A surface that mixes exposed methionines with acidic side chains poses two chemical problems at once: a binder must cover the nonpolar atoms while replacing the water that it strips from the carboxylates. The helices and loops of the site examined here, on an HTH luxR-type domain-containing protein from Marinomonas, presented such a mixture to a 113-residue nanobody. All structures and outcomes came from comparing computed interfaces, and none was measured.

Target sequence: MKKIHAIIIERGPLSPKEAAVLRYLCEGYLQKQIALKLFRSQSTVGKHIESISRKLDSHCAAEIVSMSVAMGLVKVEIREQTNTPIKALLIFLIINMLFIQTDGRRPPRPIRTVRISRTIRTQRES

Starting nanobody sequence: DVQLQASGGGSVQAGGSLRLSCVASQNVSSFYFSGWYRQVPGSQRERVALITRFATFYAGSVEGRFTISRDNAKNSIYLQMNNLKPEDSAVYYCRAYLSGDYWGQGTQVTVSS

Here is the predicted structure of the unmutated complex.
């Protein structure tokens, strides 16, 4: 399962409340959904979006998102939500079985997670 | 506060080139965005080009002909205008946004056919 994740790198010209709204906009939520997540009225969220628009010289949600990324205020990435340990365990077991059959070579180190700005599903042990 | 000094305007024949310069009182790399806007008398000011940390943006009417850039060493933002057309004639303003919204004085660009 893949989900868009947004990280505020810095608030820049935005207030803390505006930055919170921006984060959800970048994750693809509509104004109504943002209001629910923040426990605020749609009108209050709308005023924040208008303020963000003026500060980022933007005229719609799409421009707000592209400007915020271009300005370095937010980083957007796709994350996988699966993370079932059984896949990692199966890979580890297969590798160990191969090493036993190939004259006792030691198994590879466990895969470690690598975080990047775009989510890549390759994990390597170190 | 930020002070912006625009220059480089003038008269040129259609098809010619001009380079506008905007010198800032602060390091131009600290701006969240900066750019150039233009205004013809009787019309609203329109965005021509913006430069941010990671991207540039252009109005459709100037894309491919104009190039925005910045020079951190000279604290300057430039607009290289090539293949100028009479409809590009306007007063050009530089803009910068940091803690607030700052504008330079206009510089006139006149393109004759």
């Amino acid at each position: 399962m893949k989900k868009i994740h947004a990280i505020i790198i810095e608030r820049g010209p935005l207030s803390p409340k505006e930055a919170a709204v921006l984060r959800y906009l970048c994750e693809g939520y509509l104004q109504k959904q943002i209001a629910l997540k923040l426990f605020r009225s749609q009108s209050t969220v709308g005023k924040h979006i208008e303020s963000i628009s003026r500060k980022l010289d933007s005229h719609c949600a799409a421009e707000i998102v592209s400007m915020s990324v271009a300005m370095g205020l937010v980083k957007v990435e796709i994350r996988e939500q699966t993370n079932t340990p059984i896949k990692a365990l199966l890979i580890f077991l297969i590798i160990n079985m191969l090493f036993i059959q190939t004259d006792g070579r030691r198994p590879p180190r466990p895969i470690r997670t690598v975080r990047i700005s775009r989510t890549i599903r390759t994990q390597r042990e170190s | 506060d930020v002070q912006l000094q625009a220059s480089g305007g003038g008269s040129v024949q259609a098809g010619g080139s001009l380079r506008l310069s905007c010198v800032a009182s602060q390091n131009v790399s600290s701006f969240y965005f900066s750019g150039w806007y233009r205004q013809v008398p009787g019309s609203q000011r329109e965005r021509v080009a913006l430069i941010t940390r990671f991207a540039t943006f252009y109005a459709g009417s100037v894309e491919g002909r104009f190039t925005i850039s910045r020079d951190n060493a000279k604290n300057s933002i430039y607009l290289q205008m090539n293949n100028l057309k009479p409809e590009d004639s306007a007063v050009y303003y530089c803009r910068a946004y940091l803690s607030g919204d700052y504008w330079g004085q206009g510089t006139q660009v006149t393109v004759s056919s």

Residues are numbered sequentially along each chain, not by an antibody convention. In the starting model, the binder's CDR1 residues Tyr32 and Phe33 and CDR2 residues Leu50, Thr52, Arg53, Phe54 and Phe57 covered a patch centred on target Met67, Ala70 and Met71. Target Glu10 paired with Tyr32 and Arg53, and target Asp57 with framework Tyr37 and Arg47 and with Arg95 of CDR3. A script chose substitutions in the binder, and each trial was compared with the best design so far, termed the reference.

In the first trial, the Arg53→Asn/Phe54→Arg/Ser99→Tyr variant was predicted to lose much of its affinity. Arg53 had formed a salt bridge with target Glu10, Phe54 had lain against target Ala70 and Gly72, and Ser99 in CDR3 had lacked a stable partner. The variant could not be placed reliably. Removing the ion pair and putting a charge over a nonpolar surface were both plausible causes.

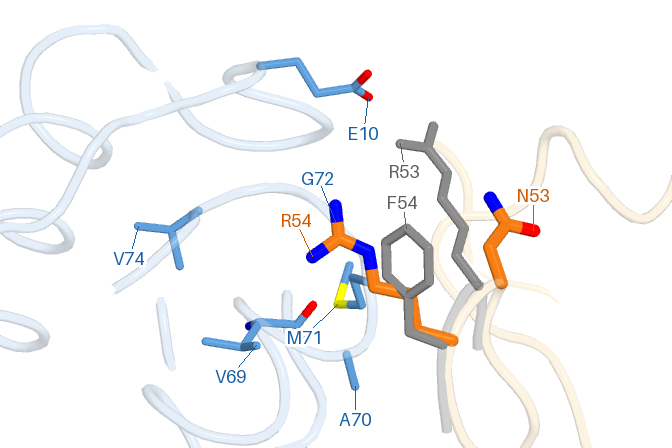
Arg53→Asn and Phe54→Arg overlaid on the reference pose near target Glu10, Ala70, Met71 and Gly72, with old side chains gray, new ones orange and target residues blue. In every panel, a dashed line is a polar contact in that particular model; a bond that most other predictions lack is treated as absent in the text.

Thr52→Gly/Phe54→Leu/Tyr97→Leu appeared inconsequential for predicted binding. Glycine gave up the threonine's packing on both target methionines and its hydrogen bond to the Ala70 backbone. Leu54 reproduced the contacts of phenylalanine, while Leu97 in CDR3 kept target Pro13 but lost Lys55. The contacts did not reveal why these losses cost so little.

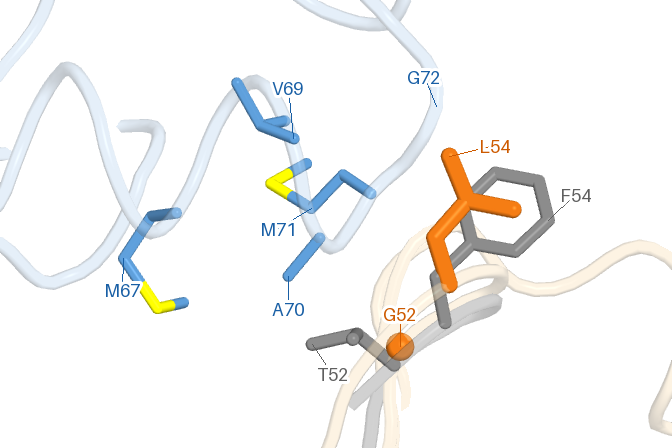
Thr52→Gly and Phe54→Leu beside target Met67, Ala70, Met71 and Gly72.

When introduced into the binder, Phe33→Asp/Thr52→Arg severely impaired predicted binding, and no dependable pose emerged. Both original residues had rested on target Met67 and Met71, with Phe33 also reaching Leu56 and Asp57. Burying new charges there would probably be costly, particularly a carboxylate next to the target's Asp57.

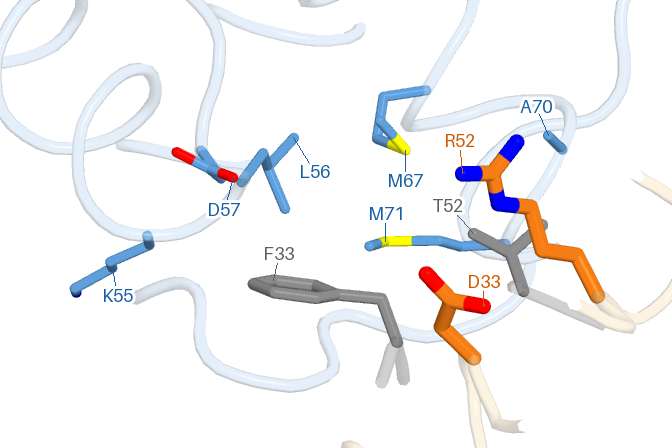
Phe33→Asp and Thr52→Arg near target Leu56, Asp57, Met67 and Met71.

Against the reference, the Tyr32→Leu/Arg53→Ser variant ranked far lower for predicted binding. Its placement was uncertain. Tyr32 had hydrogen-bonded to target Glu10 while covering Gly12, Pro13, Met71 and Leu73. Leucine has no hydroxyl and serine no charge, so the pair removed both partners of Glu10, a likely source of the decline.

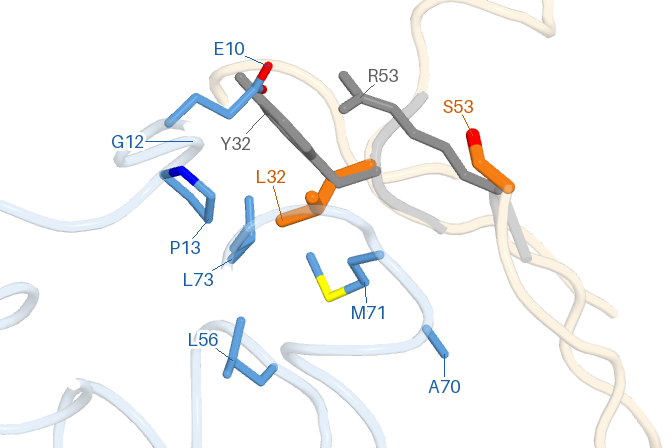
Tyr32→Leu and Arg53→Ser superposed on the reference pose near target Glu10, Pro13, Met71 and Leu73.

The Phe33→Pro/Arg53→Gln variant was also expected to lose affinity heavily, and again had no trustworthy pose. Glutamine could not supply the salt bridge to target Glu10, and proline may have distorted CDR1 besides removing the ring that covered the target methionines. The two effects could not be separated.

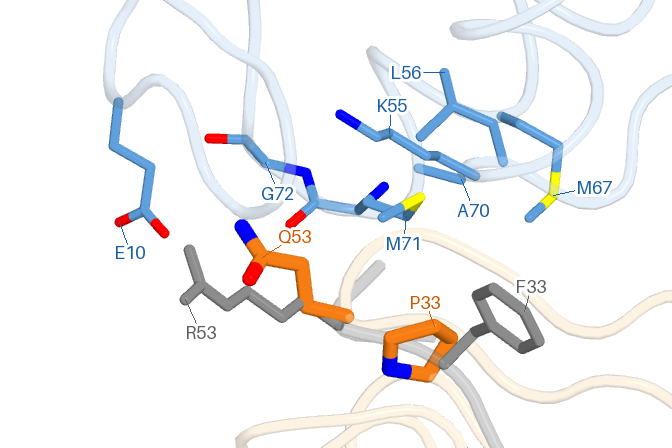
Phe33→Pro and Arg53→Gln placed on the reference pose near target Glu10, Leu56, Met67 and Met71.

Phe54→Leu/Tyr97→Ile appeared beneficial to predicted binding, and the variant became the reference. Leu54 retained its packing and main-chain hydrogen bond with target Ala70 but left Gly72, and Ile97 retained target Pro13 but left Lys55. Binder Arg95 settled against target Asp57, whereas Leu50, Thr52 and Phe57 withdrew from target Met67. Compact aliphatic side chains may have fitted better, although the thinner contacts offered no clear explanation.

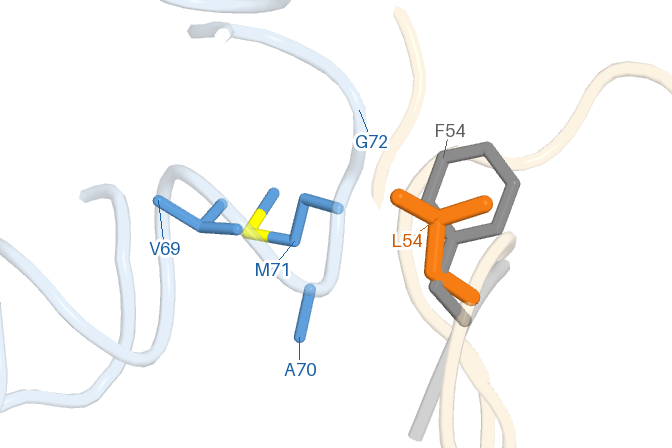
Phe54→Leu beside target Val69, Ala70, Met71 and Gly72.

Introducing Phe33→Met/Ser99→Ile improved modelled binding further, and both substitutions were carried forward. Where the phenyl ring had touched target Asp57, Met67 and Met71, methionine packed only on Met71. Ile99 grazed target Gly12 and Pro13, much as serine had grazed Pro13. A flexible thioether may conform to this patch more easily than a rigid ring, but neither substitution was tested alone.

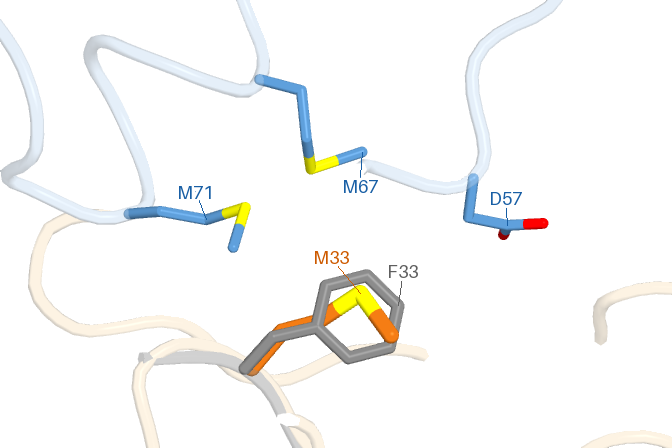
Phe33→Met near target Asp57, Met67 and Met71.

Compared with this reference, the Met33→Lys/Arg53→Asn/Ile99→Tyr variant ranked lower in predicted binding. Lys33 added hydrogen bonds to the backbone of target Leu56 and Asp57 and packing on Met67, and Tyr99 lay against target Gly12. Asn53 bonded to the target backbone at Ala70 and Met71 but lacked the Glu10 salt bridge, and binder Tyr37 lost its packing on Asp57. The new hydrogen bonds apparently did not repay these losses and the desolvation of a lysine.

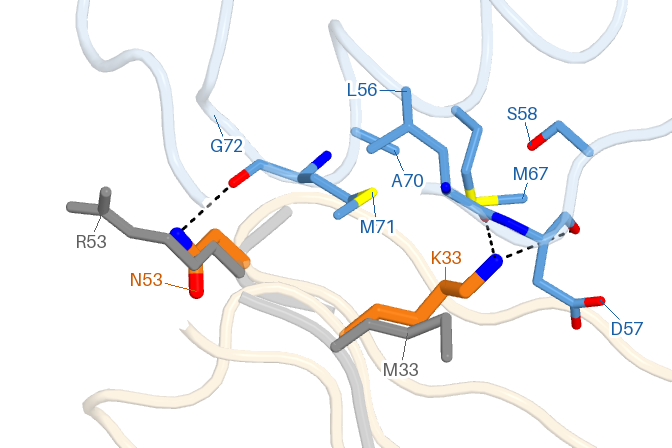
Met33→Lys and Arg53→Asn near target Leu56, Asp57, Met67, Ala70 and Met71.

The Ser34→Ala/Leu98→Ala variant was predicted to keep its affinity and was not adopted. Position 34 in CDR1 had no persistent target contact with either side chain, and position 98 in CDR3 only brushed target Gly12 and Pro13 before and after, so there was presumably little to lose.

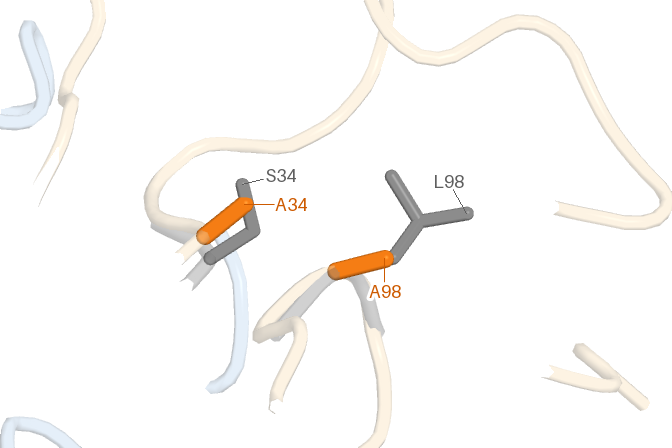
Ser34→Ala and Leu98→Ala, with no target residue close enough to be drawn.

Thr52→Val/Arg95→Val appeared highly detrimental to computed binding, leaving the pose unresolved. Valine resembles threonine in shape but lacks the hydroxyl that could bond to the backbone of target Ala70. At position 95 it removed a salt bridge to target Asp57, which may have left that carboxylate poorly compensated.

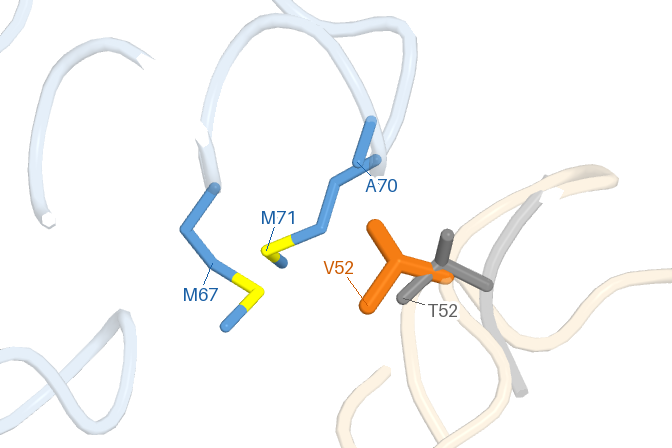
Thr52→Val overlaid on the reference pose near target Met67, Ala70 and Met71.

When introduced together, Ser34→Ala/Thr56→Ile/Ile99→Arg had no appreciable effect on predicted binding. Neither position 34 nor position 56 in CDR2 engaged the target consistently, and Arg99 skimmed target Gly12 and Pro13 as isoleucine had. At this rim a charge could probably remain in water.

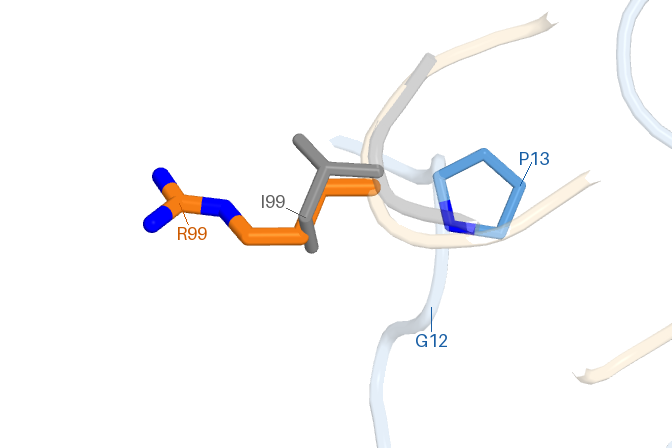
Ile99→Arg beside target Gly12 and Pro13.

Set against the reference, the Ser30→Thr/Leu98→Ala variant ranked about equally for predicted binding. The extra methyl group at position 30 in CDR1 found no partner, and shortening Leu98 again preserved its marginal contact with target Gly12 and Pro13.

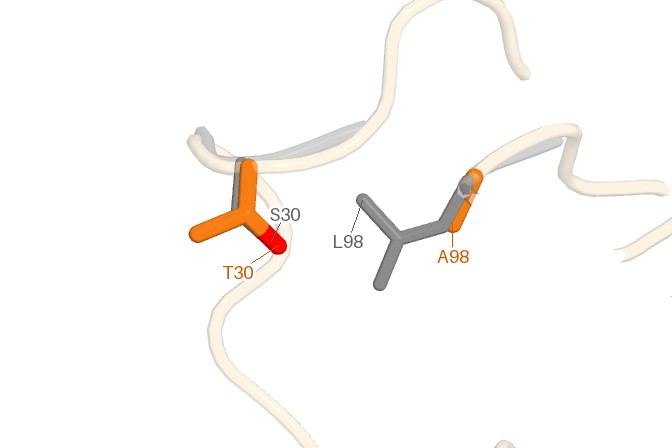
Ser30→Thr and Leu98→Ala, with no target residue near enough to be shown.

The Ser30→Thr/Ile99→Arg variant was likewise expected to retain its affinity, leaving the reference unchanged. Thr30 made no lasting contact, and Arg99 merely grazed target Pro13, consistent with a tolerant periphery.

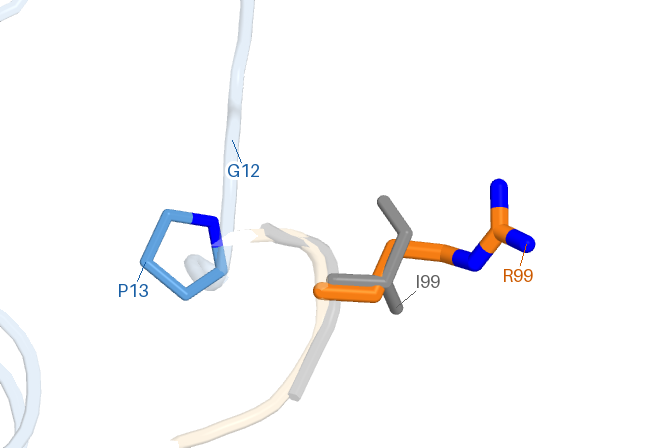
Ile99→Arg next to target Gly12 and Pro13.

Leu50→Tyr/Thr52→Val appeared very damaging to predicted binding. Tyr50 packed on target Met67, which leucine had scarcely reached, and Val52 touched Met67, Ala70 and Met71. However, the hydrogen bond from position 52 to target Ala70 disappeared, as did the main-chain bonds from Arg53 and Leu54, and Arg53 now met target Gly72. The added bulk may have pushed CDR2 out of register. Loss of the hydroxyl alone was an insufficient explanation, since glycine had been tolerated at 52 in an earlier background.

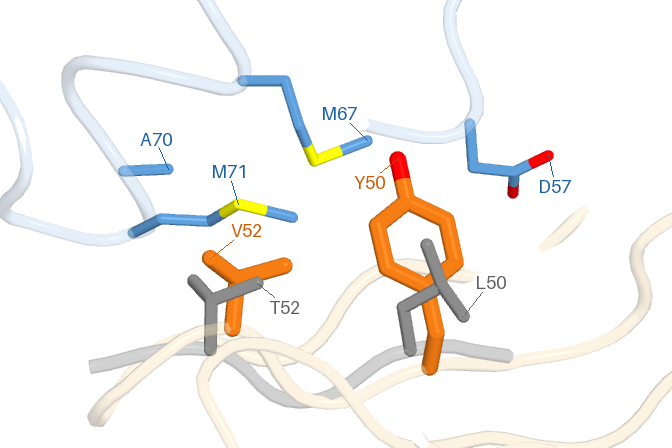
Leu50→Tyr and Thr52→Val near target Asp57, Met67, Ala70 and Met71.

Introducing Tyr32→Arg/Leu98→Val sharply impaired modelled binding, and no credible pose was obtained. Arginine might in principle pair with target Glu10, but it is a poor replacement for a ring lying on target Gly12, Met71 and Leu73. Because position 98 was peripheral and had accepted alanine, the loss of Tyr32 was the likelier cause.

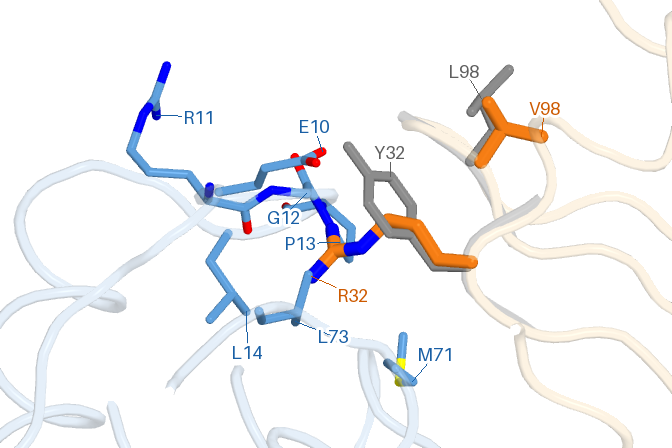
Tyr32→Arg and Leu98→Val superposed on the reference pose near target Glu10, Gly12, Pro13, Met71 and Leu73.

Relative to the reference, the Leu98→Ala/Ile99→Arg/Asp101→Gly variant ranked higher for predicted binding and replaced it. Positions 98 and 99 still only brushed target Gly12 and Pro13, and position 101 in CDR3 remained without a regular partner. Nearby, however, Ile97 gained packing on target Leu56 and Met71. Binder Arg47 lost its salt bridge to target Asp57, Arg95 its packing on that residue, and Phe57 its contact with target Ala70. Ala98 and Arg99 had each been neutral in other combinations, so Gly101 may have let the loop seat Ile97 more deeply, though it was never isolated.

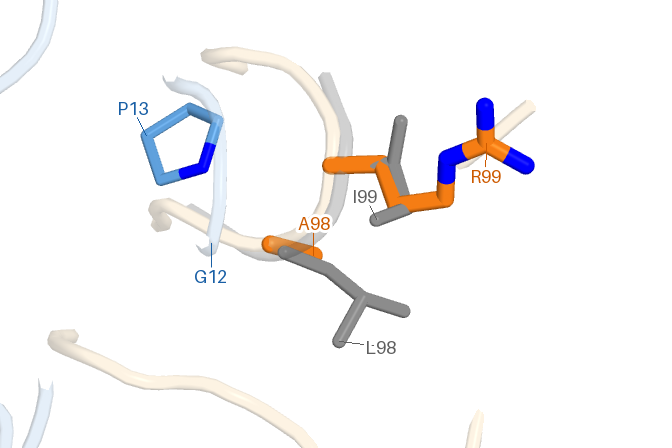
Leu98→Ala and Ile99→Arg beside target Gly12 and Pro13.

The Leu54→Tyr/Ile97→Leu variant was predicted to lose affinity. Tyr54 kept the contacts with target Ala70 and added Gly72, binder Phe57 returned to target Met67 and Ala70, and Arg47 regained its salt bridge to target Asp57. Yet Leu97 no longer reached target Leu56, and Arg95 lost its own salt bridge to Asp57. These losses around CDR3 seemed to outweigh the gains.

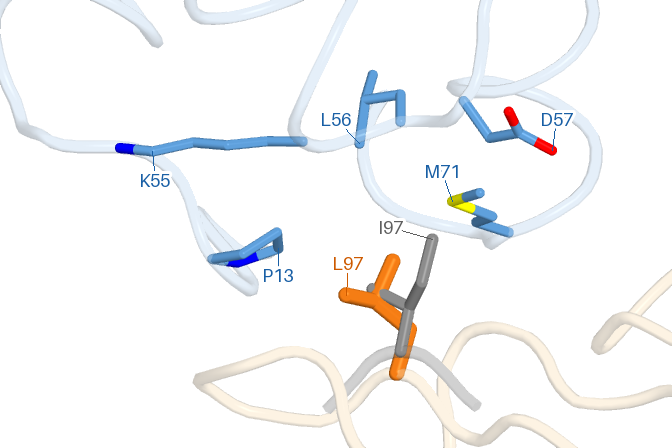
Ile97→Leu among target Pro13, Lys55, Leu56, Asp57 and Met71.

The best design overall therefore carried Phe33→Met/Phe54→Leu/Tyr97→Ile/Leu98→Ala/Ser99→Arg/Asp101→Gly. It ranked far above the starting nanobody for predicted binding, with a confidently modelled interface.

Final sequence: DVQLQASGGGSVQAGGSLRLSCVASQNVSSFYMSGWYRQVPGSQRERVALITRLATFYAGSVEGRFTISRDNAKNSIYLQMNNLKPEDSAVYYCRAIARGGYWGQGTQVTVSS

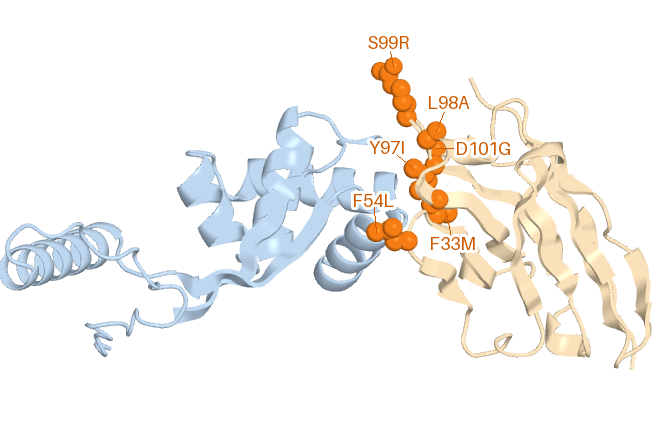
The whole final complex, with the target pale blue, the binder pale orange and side chains that differ from the start as orange spheres.

Taken together, the predictions favored a binder that satisfied the target's acidic residues while covering Met71 with uncharged side chains. Target Glu10 was best served by the hydroxyl-bearing ring of Tyr32 and the charge of Arg53, and every variant replacing either ranked lower. Target Asp57 was held by Arg95, Tyr37 and a backbone hydrogen bond from Arg47, which also paired with target Glu63. Along target Ala70, the favored arrangement was a small residue at 52, such as threonine, and leucine at 54, with the main-chain hydrogen bonds of CDR2 intact. Flexible methionine at 33 and branched isoleucine at 97 completed the nonpolar cover, the latter spanning target Pro13, Leu56 and Met71. Binder positions 30, 34, 56, 98 and 99 tolerated change, and the best design had glycine at 101. Although substitutions were always tested in combination, the predictions argued against charge or proline at 33, against added bulk at 50 and 52, and against extra packing obtained at the expense of the Glu10 and Arg95 salt bridges or the bonds to the Ala70 backbone.